The target is the chemotaxis protein CheW from Marinococcus.

Target sequence: MTEENAVKKVIIFRLEAEEYGVEVSYVQSIERMQNFTRIPNAEKSVRGVINLRGVIIPIIDLRKKLSYEEVSYTEETRILILALEGNHAGLIVDAANDVMDIFESEIGAPPQAMSKEEQMYLKNVVKKENRVFTLLNVYAVAESLDTASV

Starting minibinder: HNLTEEEIREILKQALKIFGLNSDNFKILETFSGDPSDQTDRVEVDGVEYIIVIDLDENGEIIDSKPIPVQ

Predicted structure:
């Protein structure tokens, strides 16, 4: 029998037909697409920055991080604003409409056949009733921005 | 024991006051969790949607609360 403190709350987001989860504790807001200011010589998955209510936030295209094909943005496209240990990052995702509680017993192994990029940025698969999604490694995403201090 | 609709609404009202949002006129769109130890709801306040995440102590008092604006 699984016991106490196993519950996590996650925001469900989508890239193409695949669903992913990110813990709500890291999510500060879910924004519509906005114009961003390009950063010269930025890593390719970094689209630029936005000024969100006085805070400069780098914008990462998660499709590029995970080697998906680039597509035009739609009305469903969102930016997940993450806050982690004094860092902010915005993740462009195809949609983000759902919230779920997950229990430790629903958390399985990482996906078996992952690319190098997926291994860096994704964690465990969650099987919850009729839904299957993969958890985002928020710390790995935040580390990809740590060189901004240069 | 699950929270009643009245209890959920009262807790949300308190949280909205903490956030400085309109606590007198809001609409609950969806309840994700009504467990006595945590409460997560999608609400609409003045035309803006939020996911409101609330941690409660054993007496039903708010320990921590967070609004996530959703556009």
């Amino acid at each position: 029998m699984t016991e106490e403190n196993a519950v996590k709350k996650v925001i469900i987001f989508r890239l193409e037909a695949e669903e992913y989860g990110v813990e709500v504790s890291y999510v500060q807001s879910i924004e519509r697409m906005q114009n961003f200011t390009r950063i010269p010589n930025a890593e390719k998955s970094v689209r630029g920055v936005i000024n969100l209510r006085g805070v400069i936030i780098p914008i990462i295209d998660l499709r590029k991080k995970l080697s998906y094909e680039e597509v035009s943005y739609t009305e469903e496209t969102r930016i997940l604003i993450l806050a982690l240990e004094g860092n902010h990052a915005g993740l462009i995702v195809d949609a983000a409409n759902d919230v779920m509680d997950i229990f430790e017993s629903e958390i399985g192994a990482p996906p078996q056949a992952m690319s190098k990029e997926e291994q860096m940025y994704l964690k465990n698969v969650v099987k919850k009733e009729n839904r299957v999604f993969t958890l985002l490694n928020v710390y790995a995403v935040a580390e990809s921005l740590d060189t901004a201090s240069v | 024991h699950n929270l009643t609709e009245e209890e959920i609404r009262e807790i949300l009202k308190q949280a909205l006051k903490i956030f400085g949002l309109n606590s007198d006129n809001f609409k609950i769109l969806e309840t994700f969790s009504g467990d006595p130890s945590d409460q997560t709801d999608r609400v609409e306040v003045d035309g803006v949607e939020y996911i409101i995440v609330i941690d409660l102590d054993e007496n039903g008092e708010i320990i921590d609360s967070k609004p996530i604006p959703v556009q």

All structures and binding effects here were computed rather than measured, and the predictions may be mistaken.

The first variant made the mutations T40A+R42L+D55F in the binder's strands. Thr40 had rested against the target's Val99, Arg42 had grazed its Asn97, and Asp55 had no consistent partner. In the prediction, the trio seemed to diminish affinity, so the starting design remained the running best. The variant could not be placed reliably on CheW, which left no way to tell which mutation was responsible.

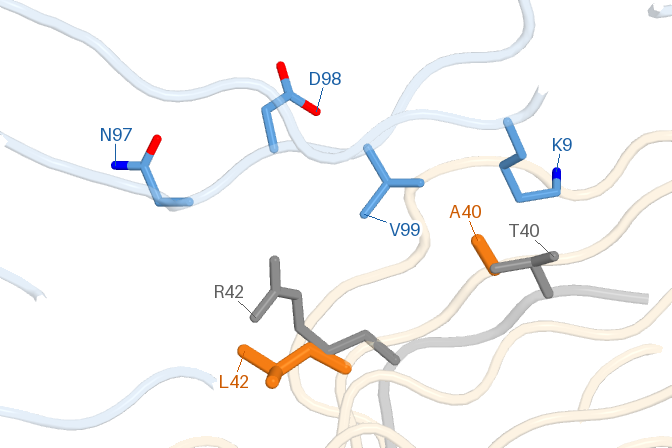
T40A+R42L near the target's Lys9, Asn97 and Val99, with old side chains in gray, new ones in orange and target residues in blue. These views use one predicted model apiece and draw its polar contacts as dashes; the discussion ignores those that don't recur across predictions.

F32Y+Q39L changed a binder loop residue, Phe32, that lay against the target's Val99, and a second-strand residue, Gln39, that made no lasting contact. Incorporating the pair was predicted to boost affinity, and it became the running best. Tyr32 kept an aromatic ring on Val99, while Leu39 found no regular partner either. The contacts were essentially unchanged and did not explain the gain.

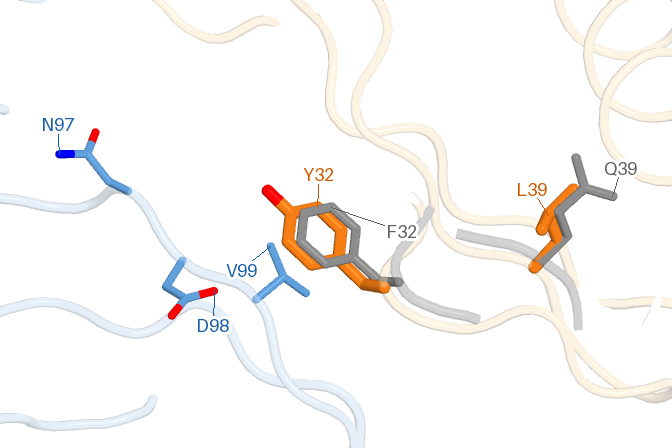
F32Y+Q39L beside the target's Asn97, Asp98 and Val99.

T40E+I51M+Q71Y altered three binder residues at the interface. Thr40 had hydrogen-bonded to the target's Lys9, and Ile51, in the third strand, had leaned on Val99. The terminal Gln71 had paired its backbone with the target's Ile30 and touched Glu31 and Arg32. Carrying these mutations, the binder formed a modelled interaction far weaker than that of the running best, and they were dropped. No dependable bound structure emerged. A charge at position 40, close to the nonpolar Val99, may have been costly, though it was not tested alone.

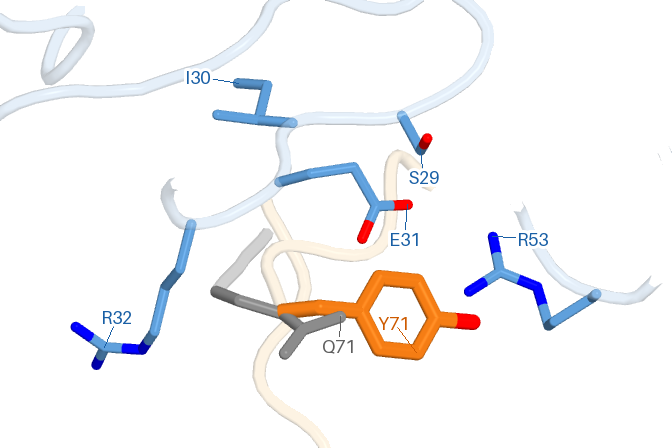
Q71Y with the target's Ile30, Glu31 and Arg32.

S33G+I68V trimmed two binder side chains. Ser33, in a loop, had hydrogen-bonded to the target's Asp101, and Ile68, in the fourth strand, had reached across its Val24, Val27 and Ser29. With both mutations in place, predicted binding fell, and neither was kept. Gly33 only brushed Asp101, and Val68 held on to Ser29 alone. Glycine has no hydroxyl and valine is a carbon shorter than isoleucine, so the lost hydrogen bond and the reduced hydrophobic contact were both plausible causes.

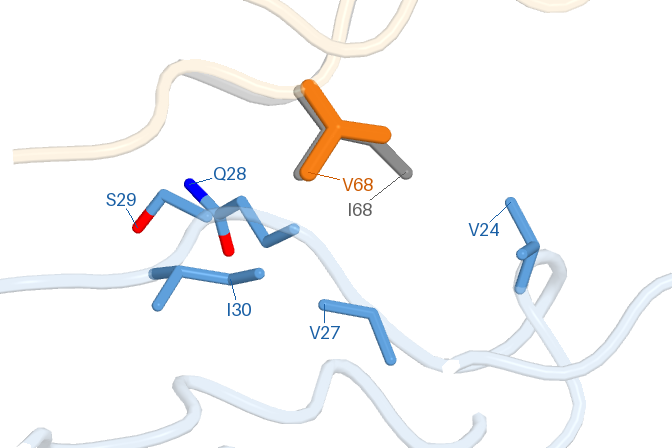
I68V among the target's Val24, Val27 and Ser29.

S33D+D35S+D38S rearranged the binder's charges around the target's Asp101. Ser33 had hydrogen-bonded to that residue, while Asp35 and Asp38 had both held negative charges near it. Asp38, in the second strand, had also formed a salt bridge with the target's Lys9. As modelled, the set seemed to enhance affinity, and it was carried forward.

Asp33 and Ser35 made only glancing contact with Asp101, but Ser38 hydrogen-bonded to both Lys9 and Asp101. The binder's Thr40 also shifted from Lys9 to Val99. A hydroxyl can donate and accept hydrogen bonds, which suits a spot between opposite charges. Relief of the repulsion probably outweighed the lost salt bridge, although the credit belonged to the three mutations together.

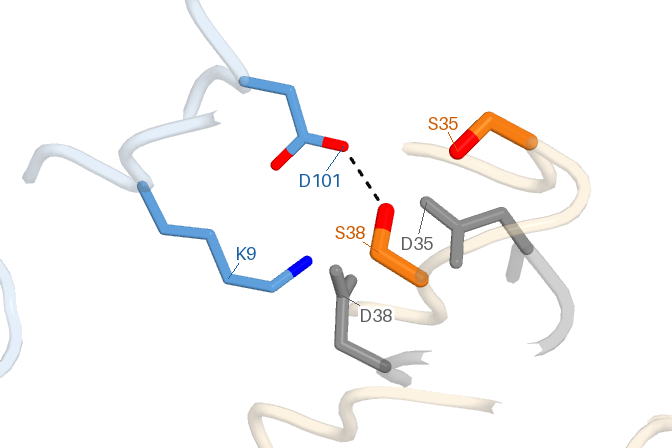
D35S+D38S next to the target's Lys9 and Asp101.

Y32V+I68F+V70W removed one aromatic side chain from the binder and added two. Tyr32 had covered the target's Val99, Ile68 its Ser29, and Val70, in the tail, its Ile30. Incorporating these mutations was expected to reduce affinity sharply, and the running best stood. The binding position became uncertain. Valine may have been too short to replace the ring at position 32, or the new rings may have crowded the stretch where the two backbones paired.

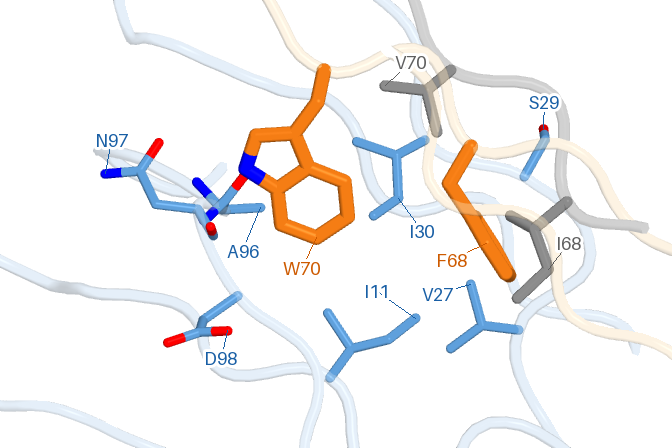
I68F+V70W with the target's Val27, Ser29 and Ile30 and their neighbours.

S38Y+T40Y put two tyrosines on the binder's second strand, where Ser38 had linked the target's Lys9 and Asp101, and Thr40 had touched its Val99. Carrying the pair, the binder formed a much weaker predicted interaction than the running best did, so the variant was discarded. It had no trustworthy placement on the target. A reasonable guess was that two bulky rings could not fit where small residues had let the strand sit close.

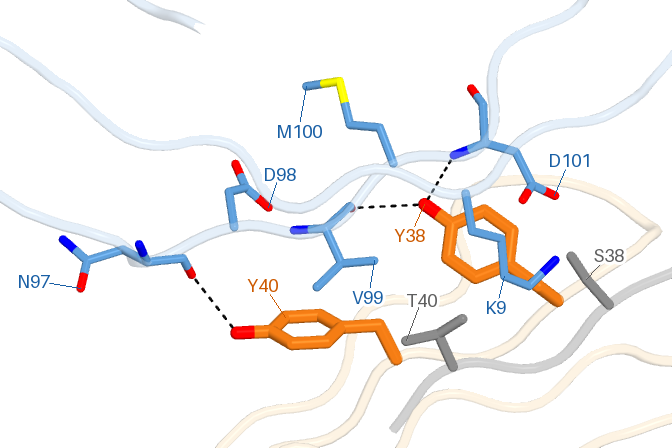
S38Y+T40Y near the target's Lys9, Val99 and Asp101.

N2Y changed a loop residue near the binder's N terminus, where Asn2 had made no sustained contact with CheW. With N2Y in place, computed binding fell, and the asparagine stayed. Tyr2 did not engage the target either. Elsewhere, the binder's Ser38 lost its hydrogen bond to the target's Asp101, Thr40 moved from Val99 to Lys9, and Val53 picked up the target's Val24. The lost bond might have mattered, but the contacts did not show how so remote a mutation caused the shift.

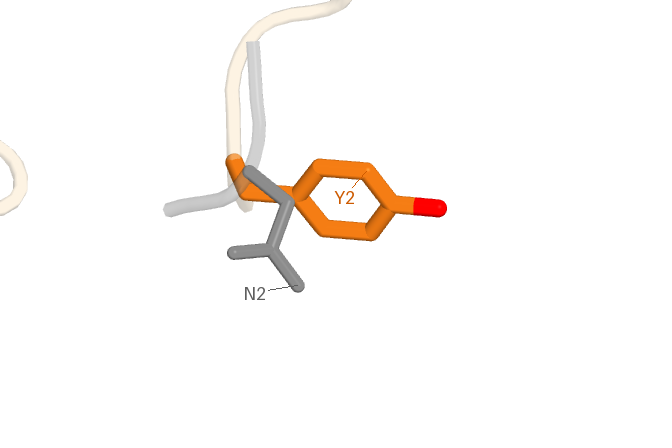
N2Y, with the old binder laid onto the new pose and no target residue close enough to draw.

S38N+K66V+P69I involved both the second and fourth strands of the binder. Ser38 had bonded to the target's Lys9 and Asp101, and Lys66 to the backbone of its Val24, Ser25 and Val27. Pro69 had sat against the target's Ser29 while pairing backbones with Ile30. These mutations seemed to diminish predicted affinity greatly and were rejected. No clear arrangement of the complex was found. Valine cannot reproduce the hydrogen bonds that a lysine's amino group offers to backbone carbonyls, which made K66V a natural suspect, though either companion could have contributed.

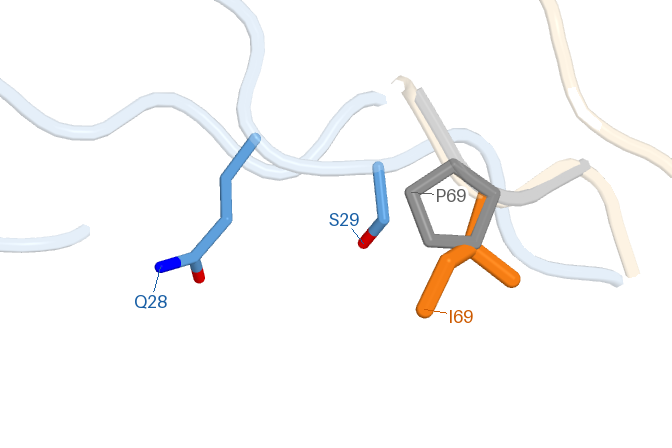
P69I beside the target's Gln28 and Ser29.

Y32Q+Q71E replaced the binder's Tyr32, which had lain on the target's Val99, and Gln71, which had bonded to the target's Ile30 backbone and contacted Glu31 and Arg32. Incorporating the two was predicted to reduce affinity by a wide margin, and neither was adopted. Gln32 only skimmed the target's Asp98 and Val99. Glu71 kept the Ile30 bond and engaged Arg32, but brought a negative charge close to Glu31, and the binder's Ser38 lost its bond to Asp101. Poorer hydrophobic cover and new repulsion probably added up.

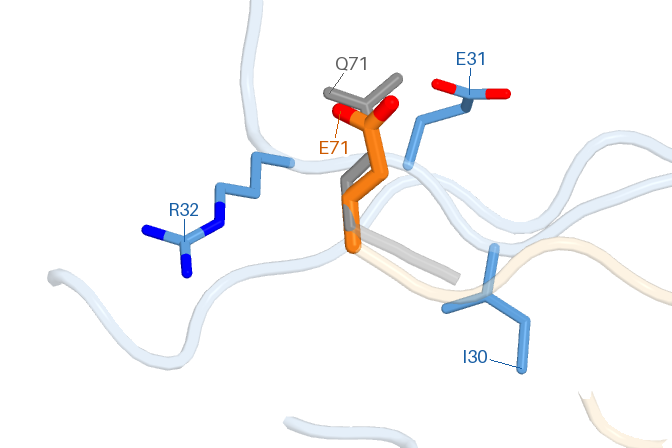
Q71E alongside the target's Ile30, Glu31 and Arg32.

K66A+I68E+Q71N lay entirely in the binder's fourth strand and tail. Lys66 had bonded to the target's backbone at Val24, Ser25 and Val27, Ile68 had touched Ser29, and Gln71 had run along Ile30, Glu31 and Arg32. Carrying this set, the binder formed a computed interaction far weaker than that of the running best, which stayed unchanged. The complex was too uncertain for new contacts to be read. Losing the lysine's hydrogen bonds and placing a charge near the target's valines were both likely penalties.

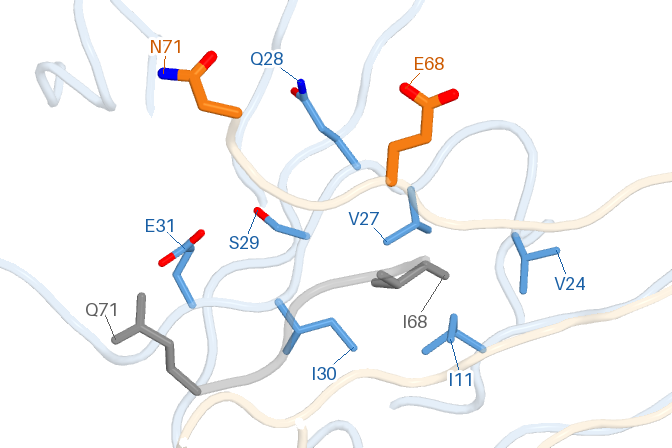
I68E+Q71N, with the variant laid onto the earlier design's pose, near the target's Val24, Val27, Ser29 and Glu31.

V53D+P69L changed the binder's Val53, a third-strand residue that had pressed on the target's Lys9, and Pro69, which had met its Ser29 and Ile30. With the pair in place, predicted binding dropped, and the variant was set aside. Asp53 did form a salt bridge with Lys9, and the binder's Leu39 and Ile54 gained backbone hydrogen bonds to the same residue, but Ser38 lost its own bond there. Leu69 kept the Ile30 pairing without packing against Ser29, and the binder's Gln71 came off the target's Arg32. The new polar contacts apparently did not repay those losses.

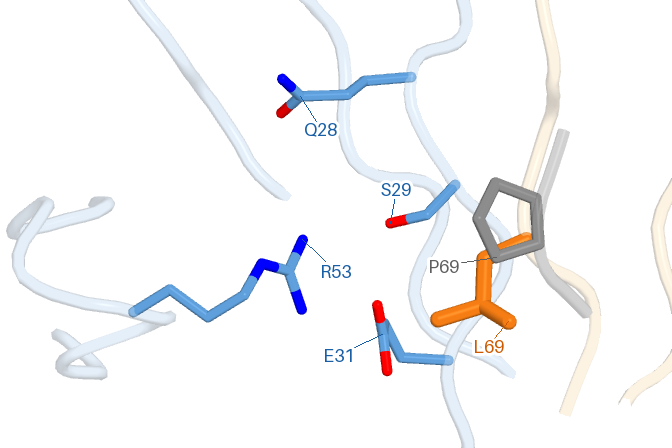
P69L with the target's Gln28, Ser29, Glu31 and Arg53.

E30K+T40A reversed a charge in the binder's first strand, where Glu30 had no stable target contact, and shortened Thr40, which had rested on the target's Val99. The pair seemed to enhance affinity in the prediction and joined the running best. Lys30 just reached the target's Asp98, Ala40 lightly touched Val99, and the binder's Val53 gained contact with the target's Val24. A positive charge near Asp98 may have helped, as may a smaller residue that let the strands settle. T40A had also been in the first variant, a reminder that a group's result is no verdict on each member.

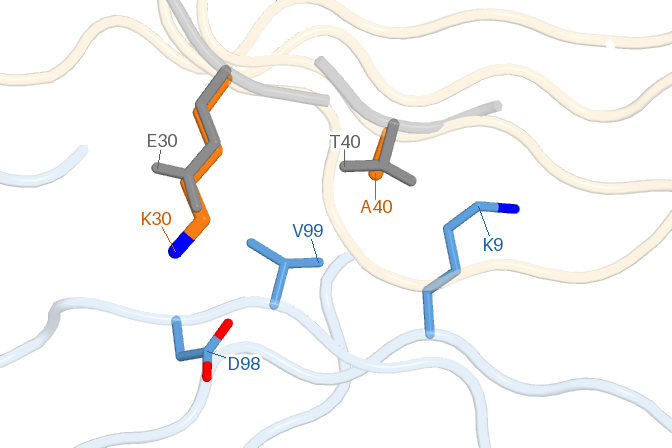
E30K+T40A near the target's Lys9, Asp98 and Val99.

I68L swapped the binder's Ile68, then touching the target's Val24, Val27 and Ser29, for its isomer. Incorporating it was predicted to reduce affinity, so isoleucine was retained. Leu68 kept Val27 and Ser29 but traded the nonpolar Val24 for the target's polar Gln28. Because the two side chains are alike in size and hydrophobicity, this single mutation suggested that the position of the branch mattered.

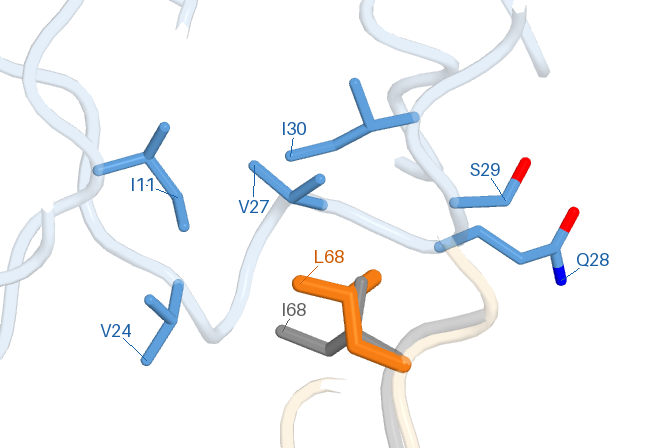
I68L among the target's Val24, Val27, Gln28 and Ser29.

L39E+P69L altered the binder's Leu39, which had grazed the target's Lys9, and Pro69, still lying on Ser29 and bonded to Ile30. Carrying both, the binder formed a weaker modelled interaction than the running best, and they went no further. Glu39 remained at the fringe of Lys9 without forming a salt bridge. Leu69 again preserved the backbone bond but gave up Ser29, and the binder's Gln71 again lost its packing against the target's Arg32. Seeing the same losses twice suggested that proline's rigid ring helped to position the tail.

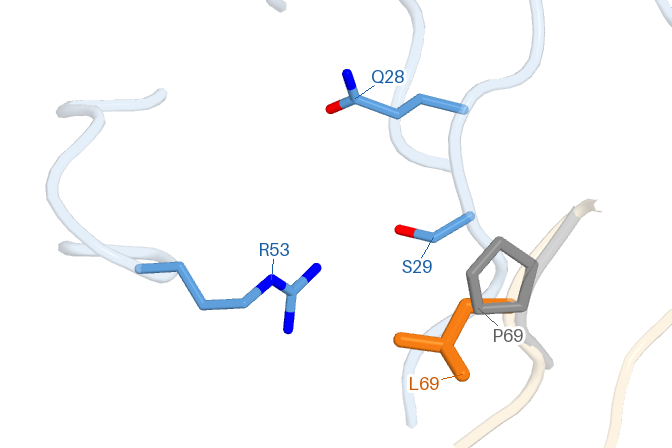
P69L next to the target's Gln28, Ser29 and Arg53.

S38K+Q71I replaced the binder's Ser38, the link between the target's Lys9 and Asp101, and Gln71, which had paired with its Ile30 and lain along Arg32. With these mutations in place, computed binding fell, and the running best held. Lys38 reached the target's Ala6 and made a backbone hydrogen bond to Lys9, but none to Asp101. Ile71 kept the Ile30 bond and touched Glu31 instead of Arg32. Lysine was probably too long to take over serine's bridging role, and the loss of Arg32 may also have counted.

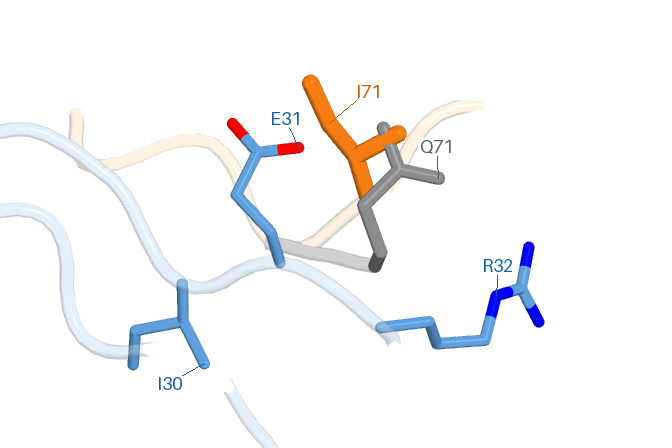
Q71I beside the target's Ile30, Glu31 and Arg32.

D55F changed a residue in the binder's third strand, where Asp55 had made marginal contact with the target's Lys9. The mutation seemed to enhance predicted affinity and was kept. Phe55 only brushed the target's Lys9 and Val24, while the binder's Ala40 settled onto Val99. A nonpolar ring may have suited the edge of Val24 better than a carboxylate, though such light contacts explained the gain only in part. With T40A and D55F both now accepted, the first variant's result pointed to R42L or to the different sequence around them at the time.

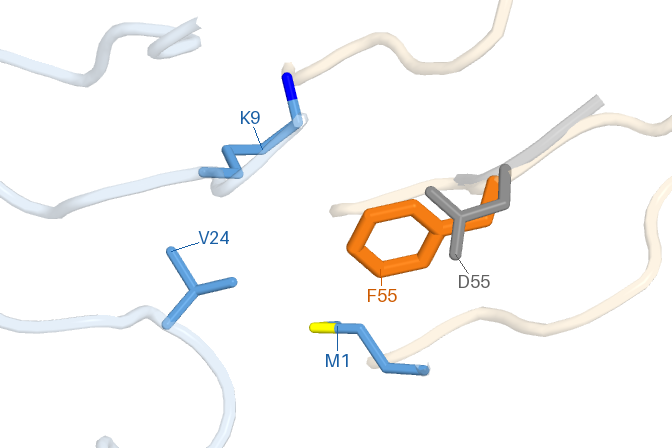
D55F with the target's Met1, Lys9 and Val24.

S35K+I51Q changed the binder's Ser35, a loop residue that by then hydrogen-bonded to the target's Asp101 and nestled against Phe103, and Ile51, which sat on its Val99. Incorporating the pair was expected to reduce affinity severely, and it was not retained. No reliable binding position was predicted. A long lysine may not have fitted the serine's niche, and a polar glutamine was probably a poor partner for Val99.

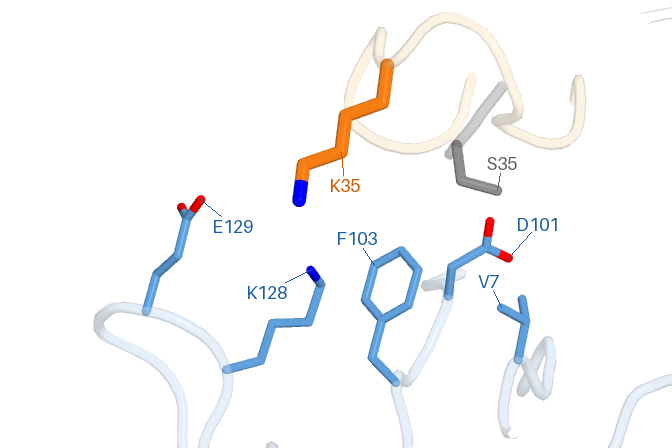
S35K, with the variant laid onto the earlier design's pose, near the target's Asp101, Phe103 and Lys128.

The best design overall carried E30K+F32Y+S33D+D35S+D38S+Q39L+T40A+D55F. It was predicted to bind far better than the starting design, with a confidently modelled interface.

Final sequence: HNLTEEEIREILKQALKIFGLNSDNFKILKTYDGSPSSLADRVEVDGVEYIIVIFLDENGEIIDSKPIPVQ

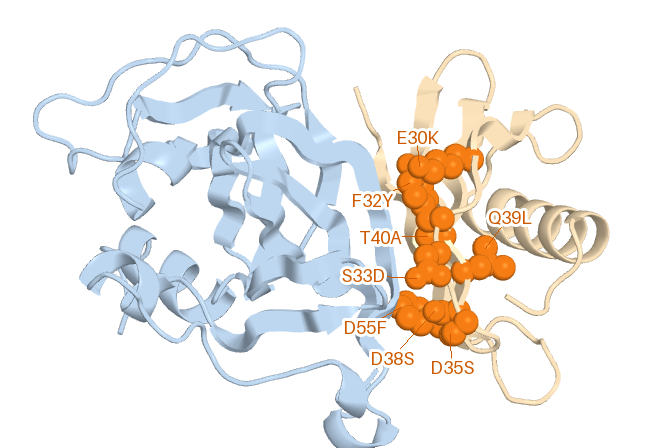
The final complex, with the target in pale blue, the binder in pale orange and the side chains that differ from the start as orange spheres.

The predictions favored a binder that held two neighbouring parts of CheW. Along the target's stretch from Val24 to Arg32, they favored the binder's original fourth strand and tail: Lys66 to donate hydrogen bonds to the target backbone, isoleucine rather than valine or leucine at 68, Pro69 against Ser29, Val70 against Ile30, and a neutral Gln71 that joined Pro69 in pairing with the Ile30 backbone.

Around the target's Lys9, Val99 and Asp101, they favored an aromatic ring at binder position 32, a hydrophobic Ile51 and a small residue at 40 to cover Val99, with Val53 against Lys9 and Val24 and Phe55 at their edge. Small, neutral hydrogen-bonding side chains at 35 and 38 suited Asp101, and Ser38 served Lys9 as well.

Most mutations were tested in groups, so individual effects remained inferences. Still, the predictions argued against acids held close to the target's Asp101 or Glu31, bulky residues at binder positions 35, 38 and 40, polar replacements for the side chains covering Val99, and the removal of the binder's Lys66 or Pro69.